The target was an acetyltransferase (GNAT) family protein from Weissella soli.

Target sequence: MELRSWQPANETIFIQLLSEESINTALQVTGNLHTLFTHYLATPSVAIRVDNTIVGGIFLDEDIDSQRLETTHVISYFLHPDWRHQGIMTVALLALLQTYHQTTITAEVDGNNAASIALLKRLAFTEVTQFTNIFGQTIRLFTKEIV

Starting binder sequence: HLEKALEILERLREEFGVKVDVSEDPGGRPIEFMAYVYEDDGSPRVIAYIKVFRDRLSMEVMAAPEDREAVKEIAYEVLR

All structures and effects described here came from computation, and none was measured by experiment.

## Step 1: Glu39→Ala

Glu39, on the binder's second strand, only grazed target Thr35. With alanine in place, predicted binding was weaker than for the starting design, which remained the current lead. Alanine made no lasting contact, and binder Glu32 lost its hydrogen bond to the backbone of target Ile134, so the cost may have been indirect.

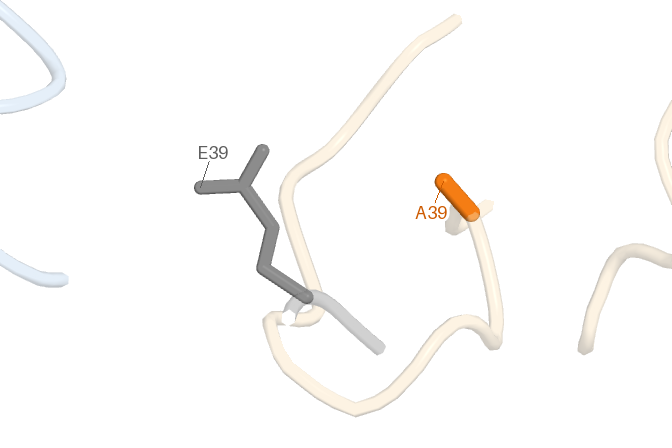
Glu39→Ala, with the old binder overlaid on the new pose, the old side chain gray and the new one orange; target residues, blue in these close-ups, are too distant to appear. Throughout, dashed lines are the polar contacts of just the one model drawn; the text goes by what most predictions agree on, which may be fewer bonds.

## Step 2: Glu60→Asp

Glu60, on the binder's fourth strand, lay against target Asp61 despite their shared charge, and its backbone hydrogen-bonded to target Asp63. Here aspartate sharply lowered predicted binding. The hydrogen bond survived but the packing did not, and the shorter side chain held its charge near target Asp63 and Glu108, probably at a cost in repulsion.

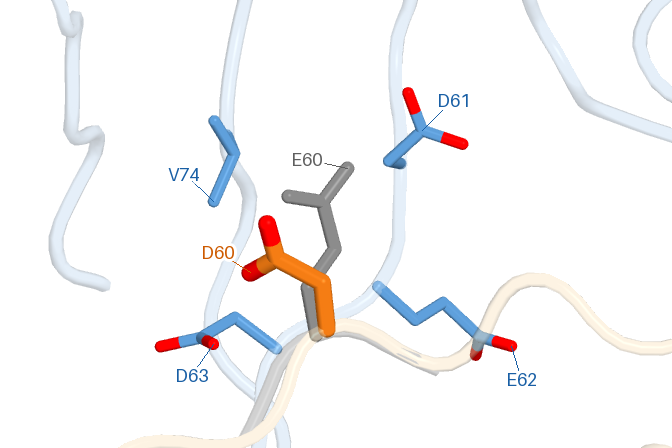
Glu60→Asp beside target Asp61, Glu62, Asp63 and Val74.

## Step 3: Phe53→Ala

Phe53, in a binder loop, rested on target Phe131. When it became alanine, modelled binding went down steeply. The methyl group kept no steady contact, suggesting that this hydrophobic patch needed a larger side chain to cover it.

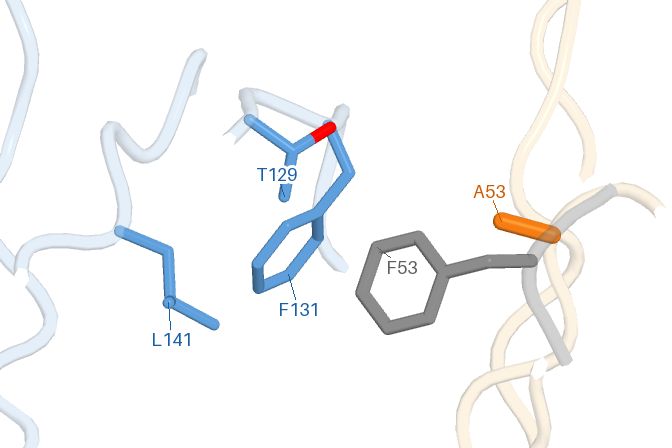
Phe53→Ala near target Thr129, Phe131 and Leu141.

## Step 4: Leu57→Arg

Leu57, on the binder's fourth strand, paired its backbone with target Ser66. Introduced into the binder, arginine gave a severely compromised predicted affinity. The pose shifted: Arg57 made a backbone hydrogen bond to target Gln67, while binder Met59 took over Ser66. The long, charged side chain apparently disturbed the register of the strand pairing.

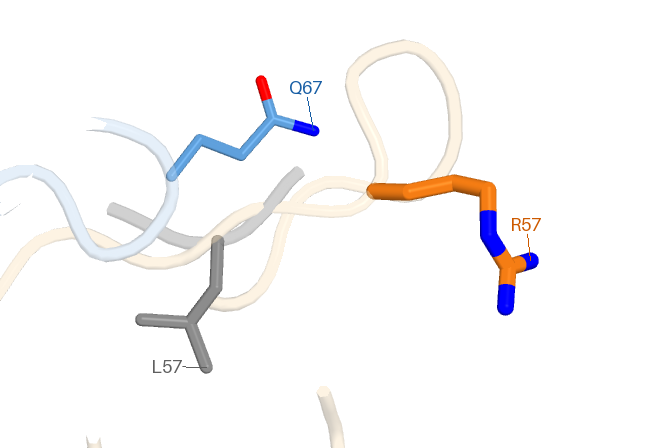
Leu57→Arg near target Gln67, with the old binder overlaid on the new pose.

## Step 5: Asp21→Phe

Asp21, on the binder's first strand, brushed target Ile134. With phenylalanine in place, computed binding was weaker than for the current lead. The ring did settle on Ile134, while binder Pro44 left target Gly31. These contacts did not clearly explain the decline.

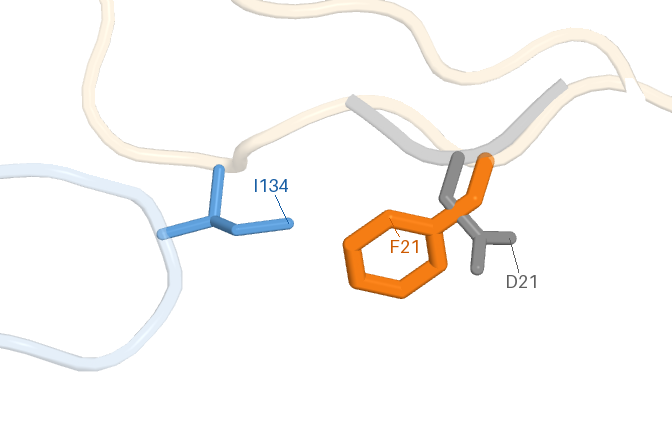
Asp21→Phe beside target Ile134.

## Step 6: Val61→Phe

Val61, on the binder's fourth strand, paired with target Glu62 through its backbone. Here phenylalanine raised predicted binding, and this design became the current lead. The pairing held, and the ring packed against target Glu62, Asp63 and Ile64. It probably added buried surface that valine could not reach, outweighing the packing that binder Lys72 lost there.

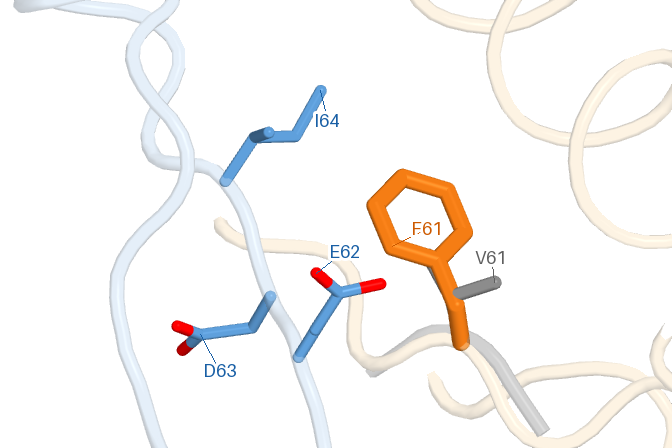
Val61→Phe against target Glu62, Asp63 and Ile64.

## Step 7: Glu39→Leu

In the current lead, binder Glu39 lightly touched target Asn32 and Thr35. When it became leucine, modelled binding fell a long way. Leucine found no stable partner, and binder Asp41 lost its hydrogen bond to target Asn32. As with alanine, a nonpolar group seemed ill suited to this polar edge.

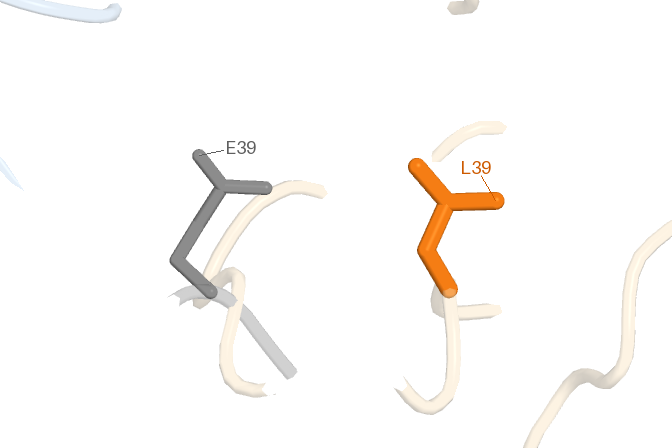
Glu39→Leu, with the old binder overlaid on the new pose and no target residue close enough to draw.

## Step 8: Lys51→Val

Lys51, on the binder's third strand, formed a salt bridge with target Glu108 and leaned on target Phe131 and Leu141. Valine left the predicted affinity badly compromised. All these contacts vanished, presumably because a short, branched side chain offered neither lysine's charge nor its long hydrocarbon stem.

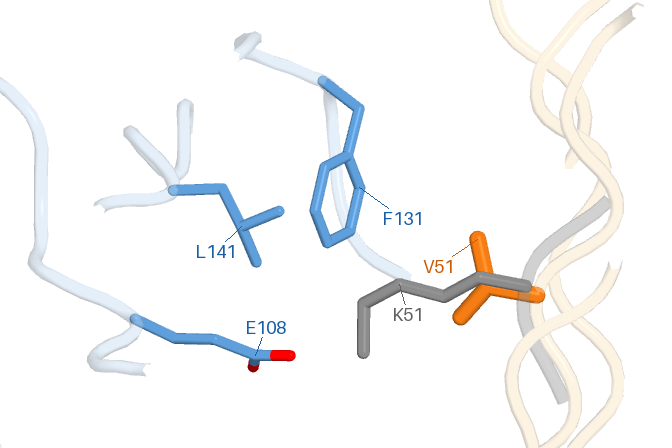
Lys51→Val near target Glu108, Phe131 and Leu141.

## Step 9: Val22→Thr

Val22, on the binder's first strand, barely reached target Ile134. With threonine in place, predicted binding was about the same, and the current lead was kept. Threonine, similar in shape, touched Ile134 just as lightly, so its hydroxyl probably mattered little.

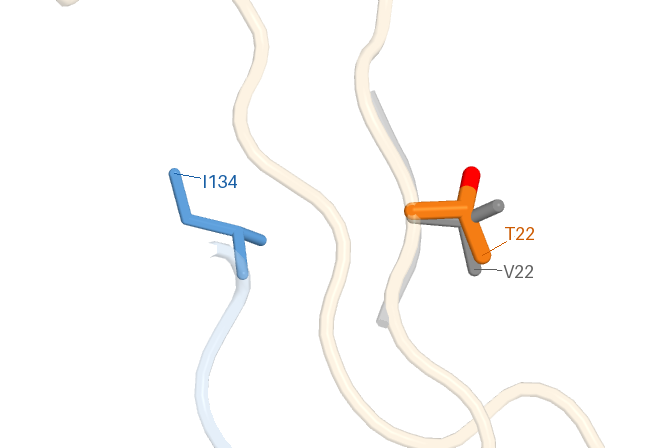
Val22→Thr near target Ile134.

## Step 10: Ala63→Phe

Ala63, in a binder loop, made glancing contact with target His39. Here phenylalanine greatly lowered computed binding. The residue gained a backbone hydrogen bond to His39, but its ring found no packing. The bulk may have strained the loop, though the contacts left the cause unclear.

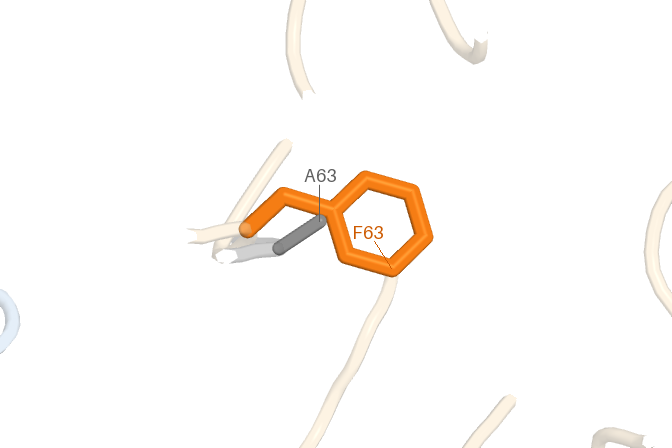
Ala63→Phe, with no target residue close enough to draw.

## Step 11: Glu39→Asp

Binder Glu39 still sat at the fringe of target Asn32 and Thr35. When it became aspartate, modelled binding stayed put, and the current lead was unchanged. The same faint contacts remained. Set beside alanine and leucine, this suggested that an acidic or polar group mattered more than length.

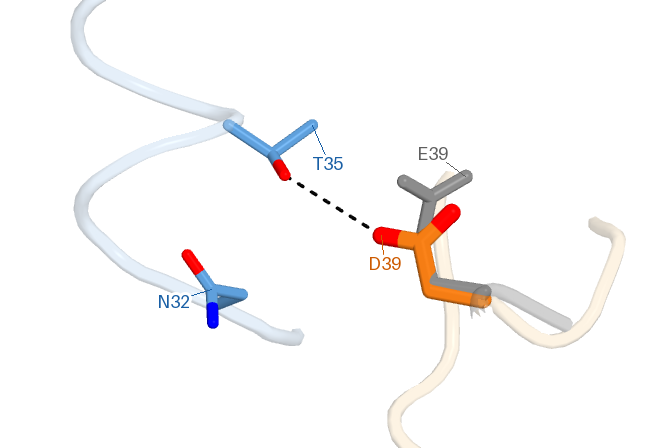
Glu39→Asp near target Asn32 and Thr35.

## Step 12: Asp41→Gln

Asp41, in a binder loop, hydrogen-bonded to target Asn32. Introduced there, glutamine gave a reduced predicted affinity. It held no steady contact, and binder Ser43 also lost its bond to Asn32. The short carboxylate had probably organized this small polar network.

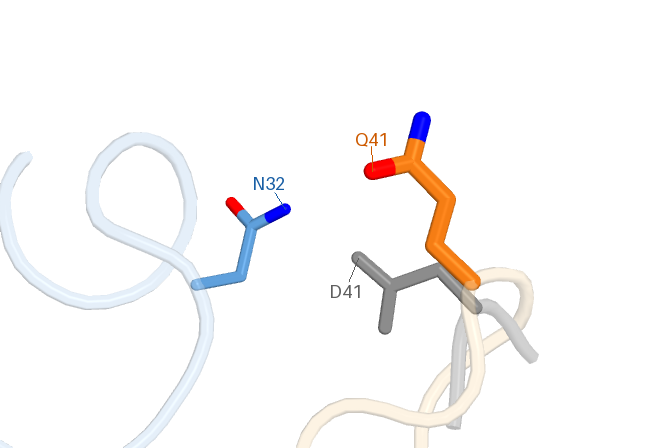
Asp41→Gln near target Asn32.

## Step 13: Leu79→Arg

Leu79, near the end of the binder's second helix, had packed against target Ser66 and Leu69. With arginine in place, predicted binding was stronger, and this design, which retained Phe61, became the current lead. Arginine lay on target Ile64 and hydrogen-bonded to the backbone of target Arg68, Leu69 and Glu70. Its guanidinium likely suited the loop's exposed carbonyls, to which leucine could donate nothing.

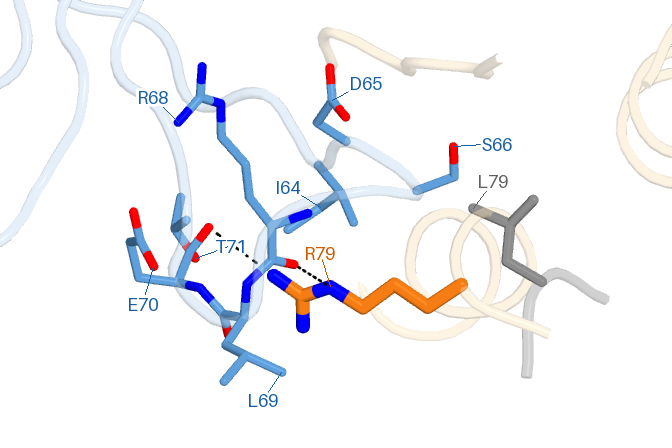
Leu79→Arg beside target Ile64, Arg68, Leu69 and Glu70.

## Step 14: Met34→Phe

Met34, on the binder's second strand, rested against target Ile134. Here phenylalanine lowered modelled binding considerably. The ring still met Ile134, but binder Ser43 and Pro44 lost contacts with target Asn32 and Thr30, respectively. A rigid ring perhaps fitted less easily than flexible methionine.

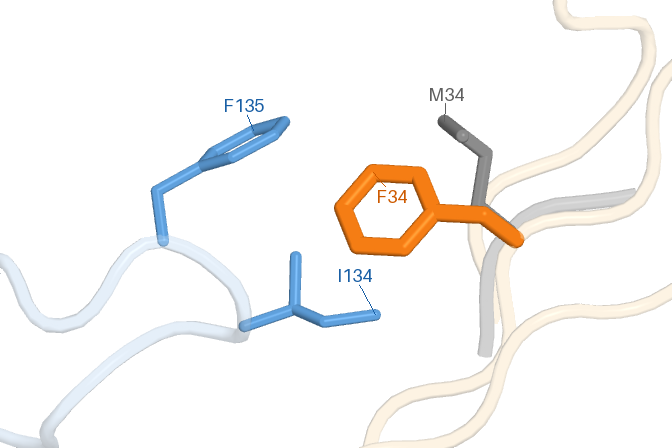
Met34→Phe near target Ile134 and Phe135.

## Step 15: Ser23→Arg

Ser23, in a binder loop, skimmed target Thr132, Asn133 and Ile134. When it became arginine, computed binding held level, so the current lead stood. Arginine hydrogen-bonded to the backbone of target Asn133 and Ile134 and packed on Ile134 and Gly136. Immobilizing a long side chain, or losing binder Phe53's contact with target Leu141, may have offset these gains.

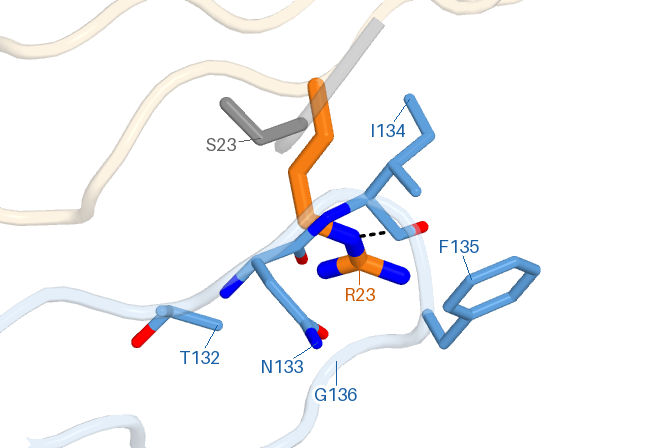
Ser23→Arg along the target segment from Thr132 to Gly136.

## Step 16: Ser58→Arg

Ser58, on the binder's fourth strand, sat against target Asp65. Introduced into the binder, arginine compromised the predicted affinity. Yet it formed salt bridges with target Asp63 and Asp65 and a hydrogen bond to target Thr106. Binder Pro30 and Glu60 lost some packing, and stripping water from the charged groups may have cost more than pairing them returned.

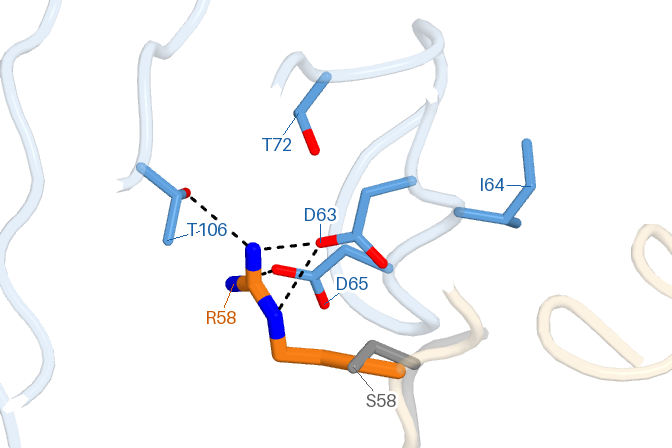
Ser58→Arg near target Asp63, Asp65 and Thr106.

## Step 17: Arg45→Tyr

Arg45, on the binder's third strand, lay against target Thr35. With tyrosine in place, predicted binding matched that of the current lead, which was retained. Tyrosine covered Thr35 too, suggesting that packing counted for more than charge here.

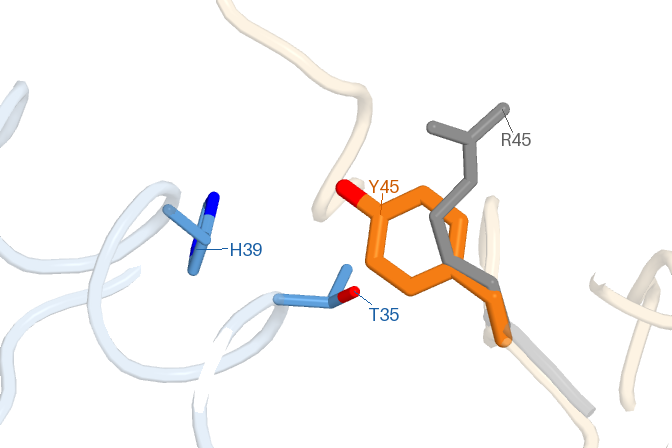
Arg45→Tyr near target Thr35 and His39.

## The final design and the target's preferences

The best design overall carried Val61→Phe/Leu79→Arg. It was predicted to bind more strongly than the start, with a confidently modelled interface.

Final binder sequence: HLEKALEILERLREEFGVKVDVSEDPGGRPIEFMAYVYEDDGSPRVIAYIKVFRDRLSMEFMAAPEDREAVKEIAYEVRR

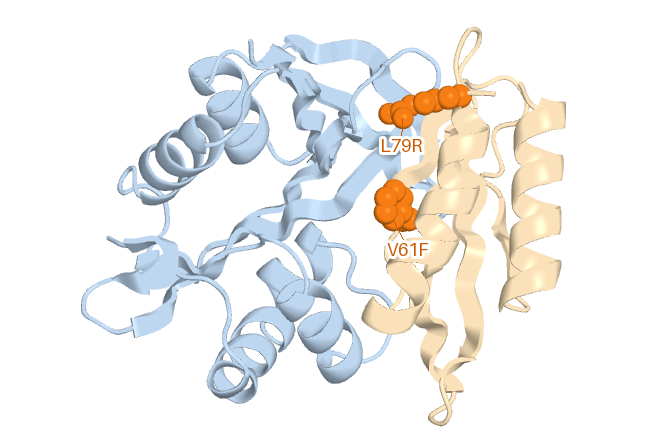
The final complex, with the target pale blue, the binder pale orange and the substituted Phe61 and Arg79 side chains as orange spheres.

The predictions favored a binder whose residues 57, 59 and 61 paired backbones with target Ser66, Ile64 and Glu62. They preferred leucine to arginine at binder position 57, an aromatic ring at 61 to cover target Ile64, and arginine at 79 to reach the backbone of target Arg68 to Glu70.

Around target Phe131 and Leu141, they favored a large hydrophobic side chain at binder position 53 and lysine at 51, bridging to target Glu108. Flexible Met34 on the binder suited target Ile134, while an acidic residue at binder position 39 and aspartate at 41 suited the edge near target Asn32. Binder positions 22, 23 and 45 tolerated the substitutions tried.

The predictions argued against shortening binder Glu60, placing phenylalanine at binder positions 21, 34 or 63, and putting arginine at 58, even though it found acidic partners. New contacts alone did not guarantee better predicted binding.